The target is 5-carboxymethyl-2-hydroxymuconate isomerase from Armatimonadota: MPHIHLITSADLVENVDIPDILGKLVRELGAFESVRPRRIKAYHTLHNNWSMGEGAPPGFVHCQVLIKAGRTPELIESIREVLFATLVECFGKSYGEKEAAISLEVRELSENGYVSVLPIGLDGD

The starting nanobody, numbered sequentially along its chain, is: QLQLVESGGGLVQAGGSMRLSCAASRNIANLSVGWHRQAPGKQRELVAKIFIILTSYADSVKGRFTISRDNTKNTVYLQMNSLKVEDTAVYYCAAKNKHKPKTYWGQGTQVTVSS

Folding the sequences together gives this model.
Amino acid sequence: MPHIHLITSADLVENVDIPDILGKLVRELGAFESVRPRRIKAYHTLHNNWSMGEGAPPGFVHCQVLIKAGRTPELIESIREVLFATLVECFGKSYGEKEAAISLEVRELSENGYVSVLPIGLDGD
Amino acid sequence: QLQLVESGGGLVQAGGSMRLSCAASRNIANLSVGWHRQAPGKQRELVAKIFIILTSYADSVKGRFTISRDNTKNTVYLQMNSLKVEDTAVYYCAAKNKHKPKTYWGQGTQVTVSS
């Protein structure tokens, strides 16, 4: 159910750490009691061509977190806070050196528009 | 569980400085720790918060207050500079484990800013 989509411009030094960063984001999201870790998918898109607005940092990090609809506003806020803080820490050098703008959004998956299945024997977690 | 003890409050003249301390009974590295304040007749408001490397501040205190922590002492600090009469309140330390909903509160420390 949960998807974590990490998106980065290619100029960031932390791009070499992406597998570890994805693992950390999965772990942090999976530590919420109402989240089932085996249903989390995390993946990365690297952009070799991008453009930033006038006066912006030269690169960016954006993370989209897709979760099942019907969670409380308080839980959504907590997920946003924890994952955003984790994200900034992971890209701490680029953030501290003003090389990246960092953003994160939590979006709810449409109940009518989303389906998923796990292999037989794994769905009962 | 988690106990929080505030200290450092008192009386200070407007324009002065004061530092509040919040001592935690256990490690604070994975906690979201903040300072809230409540003036007489007002609702309690978040003043400053620190979580991992991120800090945030209420607009009314930006540039004047600084939150920091020392993980080796399990202590969070609020440095308050350029104090105003409007900063008069009881200041509370609050902490939350990052994946849990429960908030732990201290007993509060009075800050009084005289003109």

All the structures and binding effects we discuss are predicted by a model, and none is measured at the bench.

## Variant 1: I52->V/K96->S

We begin by shortening two binder side chains. I52, in CDR2, rests against the target's A85 and E89, while K96, in CDR3, hydrogen-bonds to its S78.

The calculation disfavors the pair, so the start remains our parent sequence. The model cannot place this variant reliably. Shorter side chains may fail to reach the target helix, but we have no contacts to confirm that.

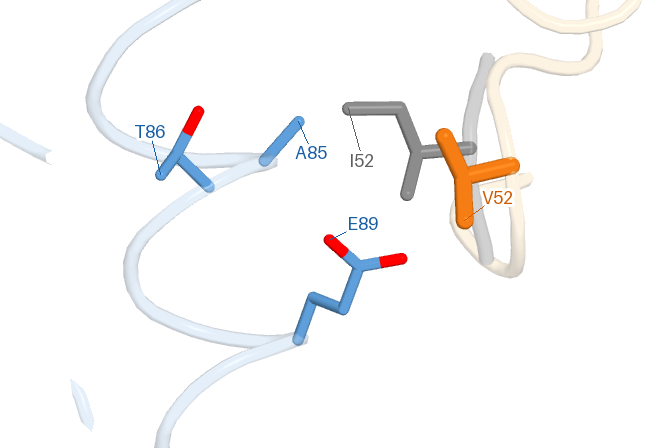
I52->V is overlaid on the parent pose near target A85, T86 and E89, with the old side chain gray, the new one orange and target residues blue. Only one of the repeated predictions is pictured each time, with dashes for its possible hydrogen bonds; some don't hold up in repeat predictions, and the text doesn't count them.

## Variant 2: F51->W/I52->L

Next we enlarge the ring of F51, which lies against target V82 and A85, and shift the branch point of I52, beside target A85 and E89.

This is predicted to weaken binding, and no trustworthy arrangement of the complex emerges. Tryptophan may be too bulky here, although either mutation could be responsible.

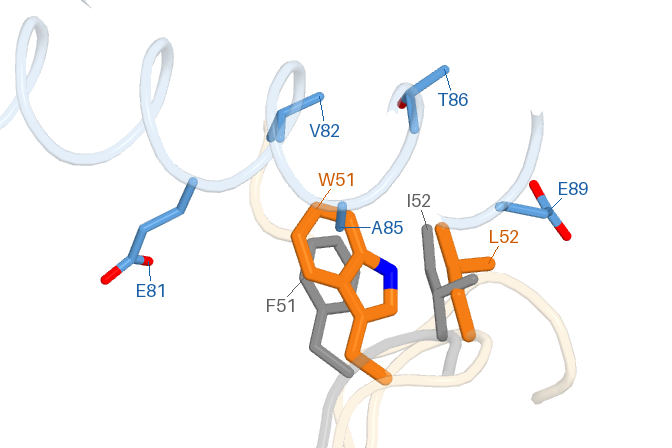
F51->W/I52->L is shown with target E81, V82, A85, T86 and E89.

## Variant 3: F51->D/L54->I

Here an acid replaces the ring over target V82 and A85. Further along CDR2, L54, which touches target F84, A85 and V88, becomes isoleucine.

The variant is disfavored, and its placement is uncertain. Burying a charge against nonpolar side chains is generally costly, which makes aspartate a plausible cause, but we cannot separate the two effects.

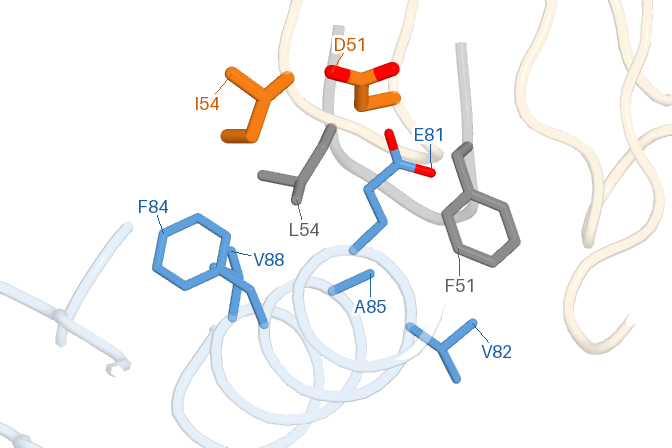
F51->D/L54->I appears beside target E81, V82, F84, A85 and V88.

## Variant 4: I53->H/K98->T

In CDR2, I53 leans on target V88. In CDR3, K98 forms a salt bridge with target E28 and touches V82. We replace them with histidine and threonine.

Predicted binding weakens, and the parent sequence stands. The mutations remove an aliphatic side chain and a positive charge, but without a dependable structure we cannot tell which loss matters.

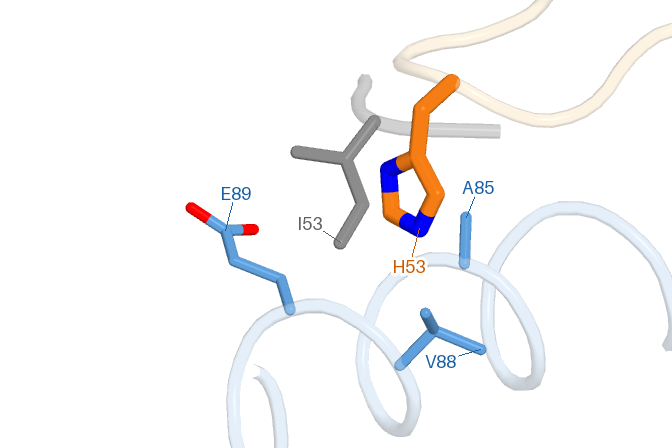
I53->H is shown near target A85, V88 and E89.

## Variant 5: I52->R

Now consider a single mutation. I52, in contact with target A85 and E89, gives way to a long, positively charged arginine.

The calculation favors it, and R52 enters the parent sequence. Arginine keeps those contacts, adds salt bridges to target E28 and E89, and hydrogen-bonds to T86. It probably suits this acidic patch because its stem can pack while its tip reaches the glutamates.

The neighbors adjust too. Binder F51 and K98 now touch target E81, and K98 gives up its bridge to E28 while gaining a backbone hydrogen bond to S78. Binder K96 loses its bond to S78, and H99 its bond to the E28 backbone.

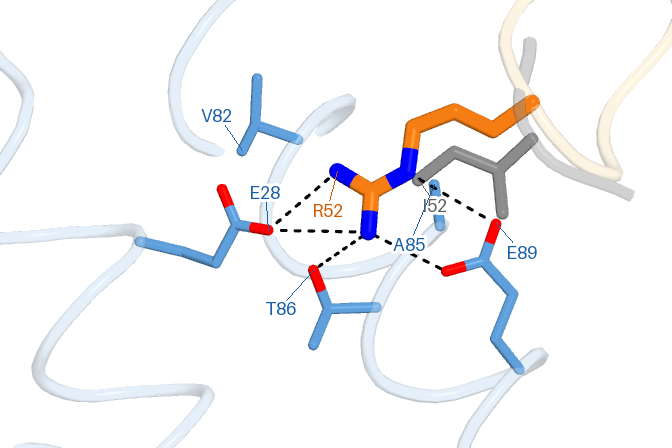
I52->R is shown among target E28, V82, A85, T86 and E89.

## Variant 6: L54->F/H99->R

L54, against target F84, A85 and V88, becomes aromatic. H99 in CDR3, now nestled against target A31, F32 and V82, becomes arginine.

Together they are predicted to weaken binding greatly, and the model finds no convincing way to seat the binder. Both sites are largely nonpolar, so crowding at 54 or a poorly accommodated charge at 99 could be the cause.

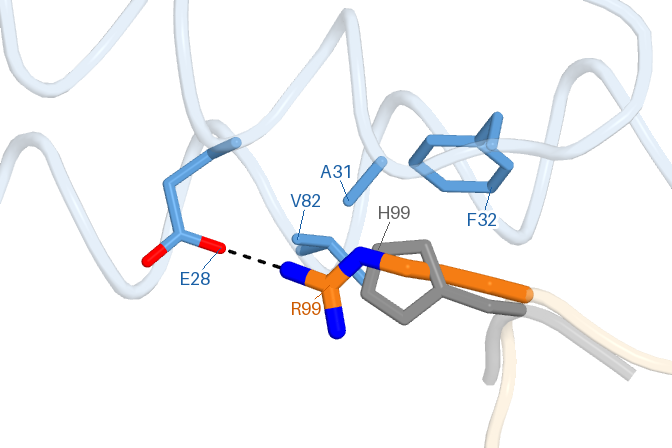
H99->R appears with target E28, A31, F32 and V82.

## Variant 7: L54->D

This time we change L54 alone, offering aspartate to the patch formed by target F84, A85 and V88.

The calculation strongly disfavors it and yields no reliable complex. Here we can assign the effect to one position. The likely reason is that leucine covers a hydrophobic surface, where a carboxylate would shed water with little compensation.

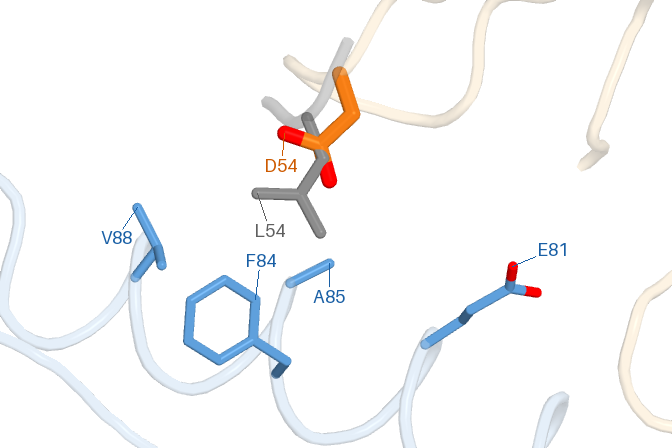
L54->D is shown beside target E81, F84, A85 and V88.

## Variant 8: F51->W/H99->Y

Now two rings grow. F51 contacts target E81, V82 and A85, and H99 contacts target A31, F32 and V82.

Predicted binding falls sharply, with the binder's position left unresolved. Both variants carrying W51 so far are disfavored, which casts suspicion on tryptophan, though neither tests it alone.

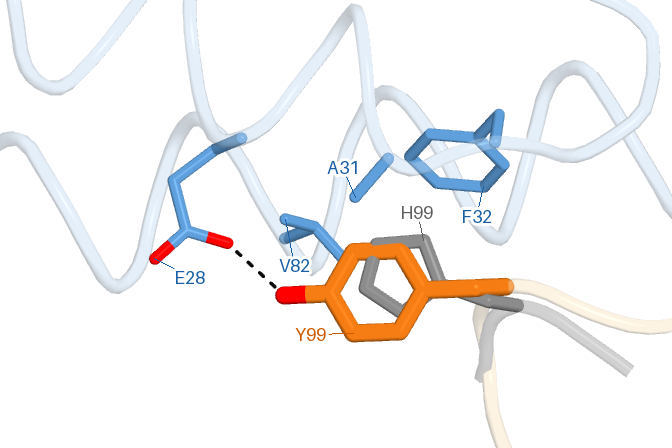
H99->Y is shown near target E28, A31, F32 and V82.

## Variant 9: K49->F/K98->E

Here we remove two lysines, each salt-bridged to target E81. K49 belongs to CDR2, and K98 also lies along target S78 and V82, with a backbone hydrogen bond to S78.

The pair is predicted to strengthen binding, and both mutations carry forward. F49 only grazes E81. E98 keeps the backbone bond and the V82 contact and adds a hydrogen bond to S78, while binder H99 regains its bond to the target's E28 backbone. Those bonds may outweigh the lost salt bridges, but neither mutation can claim the credit alone.

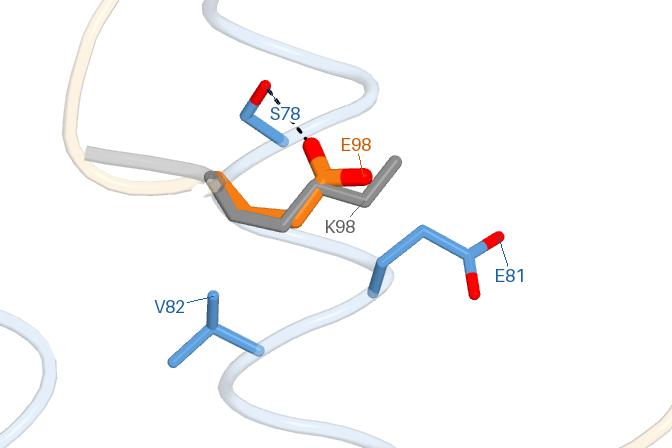
K98->E appears alongside target S78, E81 and V82.

## Variant 10: R52->Y/E98->T

Tyrosine replaces R52, which bridges target E28 and E89. Threonine replaces E98, which bonds to target S78 and touches V82.

The calculation disfavors this combination. Y52 hydrogen-bonds to E28 and lies against A85, T86 and E89, but cannot form salt bridges, and T98 hardly reaches the target. Binder F51 also loses touch with E81. New contacts from binder I53 to target E89 and G92, and from binder K96 to E81, apparently fail to compensate.

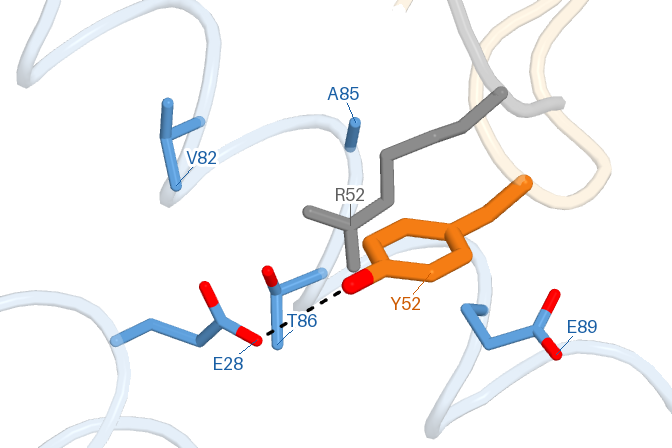
R52->Y is shown among target E28, V82, A85, T86 and E89.

## Variant 11: N97->D/E98->L

N97 in CDR3, which has no persistent target contact, becomes aspartate. E98, the hydrogen-bonding partner of target S78, becomes leucine.

Predicted binding is essentially unchanged, so we keep the parent sequence. D97 remains unengaged, and L98 rests on target S78 and V82. This suggests that packing can stand in for hydrogen bonding at position 98.

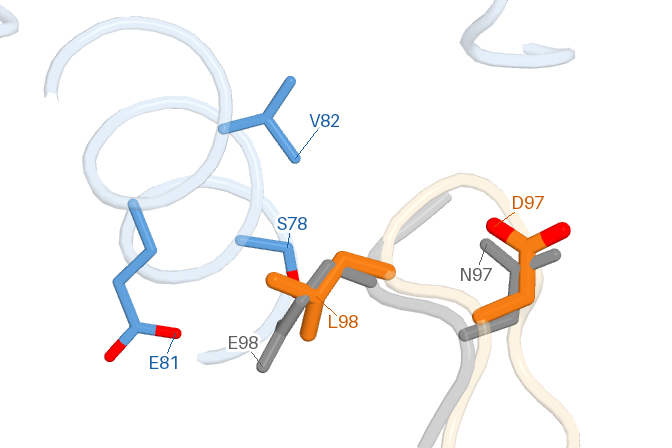
N97->D/E98->L is shown with target S78, E81 and V82.

## Variant 12: F49->K/P101->L

We return F49, which just brushes target E81, to lysine. We also put leucine in place of P101, a CDR3 residue with no lasting hold on the target.

This variant is favored by the calculation and becomes the parent sequence. K49 restores the salt bridge to E81, and L101 reaches target E74 and L75. Binder K96 gains a bridge to E74, while E98 loses its backbone bond to target S78. Charge pairing and a wider footprint may both contribute.

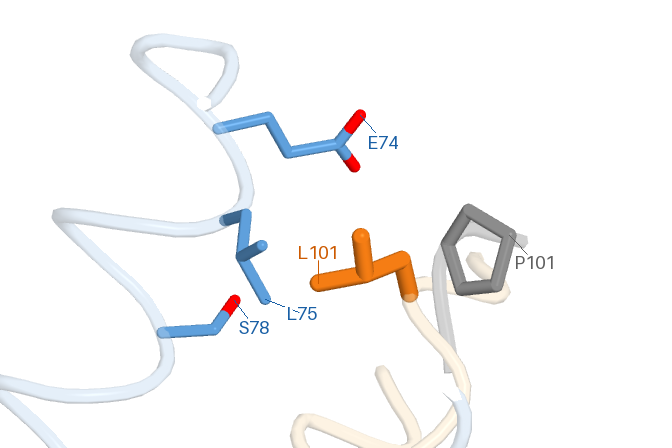
P101->L appears near target E74, L75 and S78.

## Variant 13: E98->Y/H99->Y

Two CDR3 neighbors become tyrosines. E98 bonds to target S78 and touches V82, while H99 hydrogen-bonds to target E28 and sits against A31, F32 and V82.

The change is predicted to strengthen binding, and we keep both. Y98 spreads across target F32, S78, E81 and V82. Y99 retains the packing and a hydrogen bond to E28, and its backbone now pairs with that of target E33. The rings probably cover the surface around F32 and V82 more fully. Recall that variant 8 also contains Y99, which again points to W51 there, although the backgrounds differ.

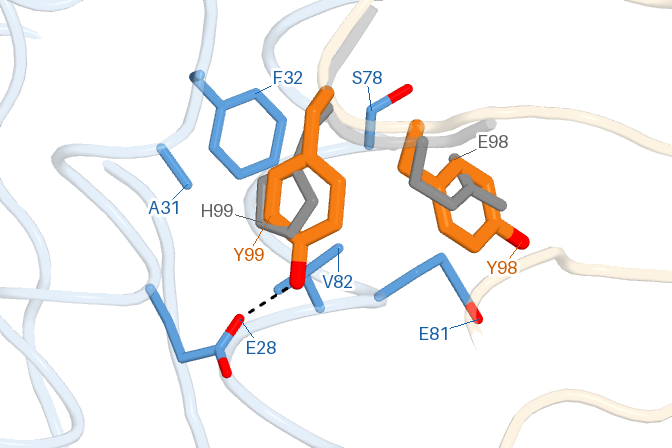
E98->Y/H99->Y is shown with target E28, A31, F32, S78, E81 and V82.

## Variant 14: F51->M

F51 lies over target E81, V82 and A85. Methionine keeps the position hydrophobic but exchanges the ring for a flexible chain.

This single mutation is heavily disfavored. M51 still touches V82 and A85 but no longer E81. In CDR3, K96 and Y98 lose their packing against target E74 and F32, respectively. We can infer that the rigid ring helps position the whole binder.

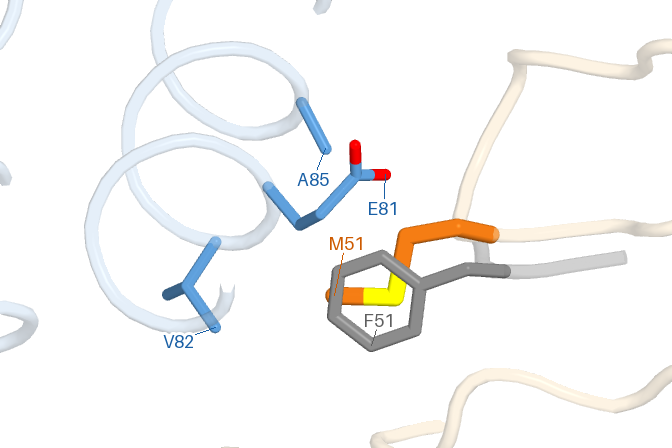
F51->M is shown beside target E81, V82 and A85.

## Variant 15: I53->N/Y98->K

I53, against target V88 and E89, becomes a polar asparagine. Y98, spanning target F32, S78, E81 and V82, returns to lysine.

The model predicts weaker binding. N53 makes only glancing contact, and K98 forms a salt bridge with E81 but leaves F32 and S78. Binder R52 also loses its hold on target E89, and F51 on E81. The new charge pair seems too little to repay these losses.

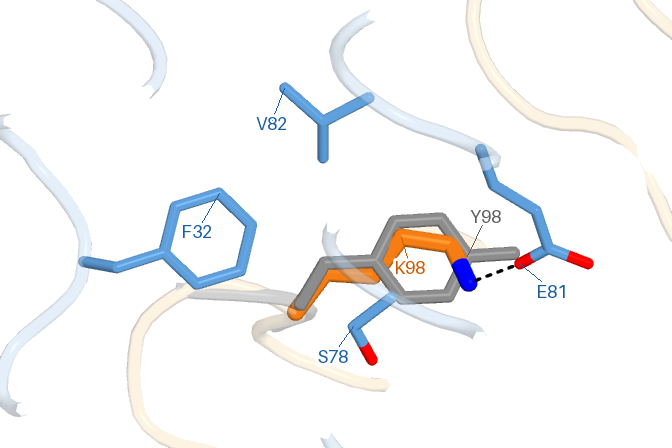
Y98->K appears with target F32, S78, E81 and V82.

## Variant 16: Y99->N/L101->Y

We shrink Y99, which touches target A31, F32 and V82 and bonds to E28 and E33. We also enlarge L101, next to target E74 and L75.

The calculation disfavors this by a wide margin. N99 merely skims F32, while Y101 settles against F32 and L75. Binder Y98 loses F32, and K96 switches from target E74 to E77. Losing the ring at 99 is a likely cause, though Y101 may also displace the loop.

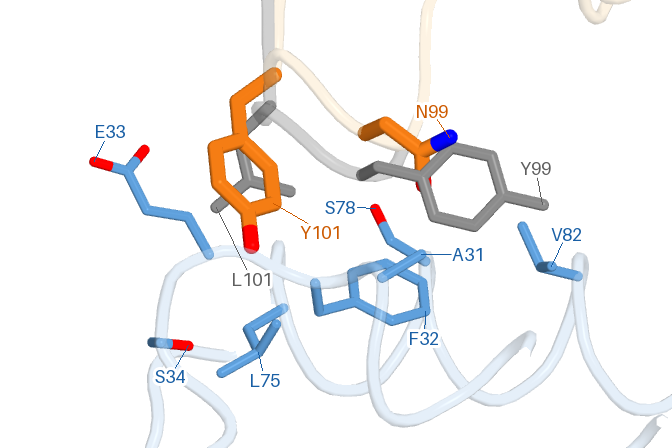
Y99->N/L101->Y is shown among target A31, F32, E33, S34, L75, S78 and V82.

## What this target wants

The best design overall is variant 13, which carries I52->R/K98->Y/H99->Y/P101->L and is strongly favored over the start by the calculation: QLQLVESGGGLVQAGGSMRLSCAASRNIANLSVGWHRQAPGKQRELVAKIFRILTSYADSVKGRFTISRDNTKNTVYLQMNSLKVEDTAVYYCAAKNYYKLKTYWGQGTQVTVSS

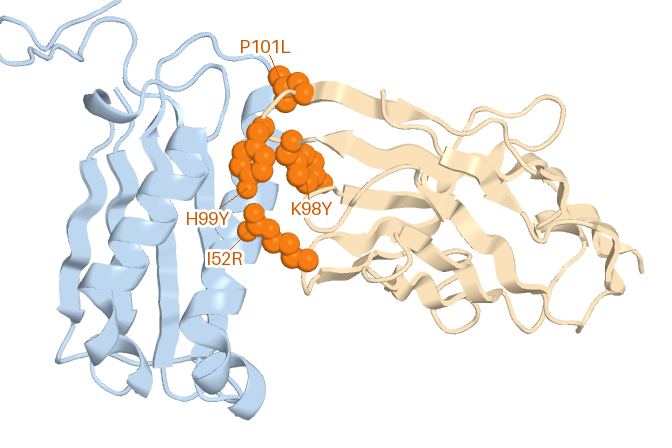
The final complex shows the target in pale blue and the binder in pale orange, with side chains that differ from the start as orange spheres.

The predictions favor a binder that covers the target's nonpolar surface around F32, V82 and A85 and meets the surrounding glutamates with positive charges. In CDR2, that means phenylalanine at 51, arginine at 52 to reach target E28 and E89, and leucine at 54, each supported by a single mutation. Isoleucine at 53 and lysine at 49, facing target V88 and E81, fit the pattern on less direct evidence.

In CDR3, where the mutations come in pairs, the predictions favor tyrosines at 98 and 99 around target F32, leucine at 101 against L75, and lysine at 96 near E74. Position 98 appears the most tolerant, accommodating glutamate or leucine as well.

What they counsel against is aspartate on the hydrophobic patch at 54 and a flexible replacement for the ring at 51. More tentatively, they disfavor tryptophan or aspartate at 51, polar residues at 53, loss of the charge at 52, and arginine or a small polar side chain at 99.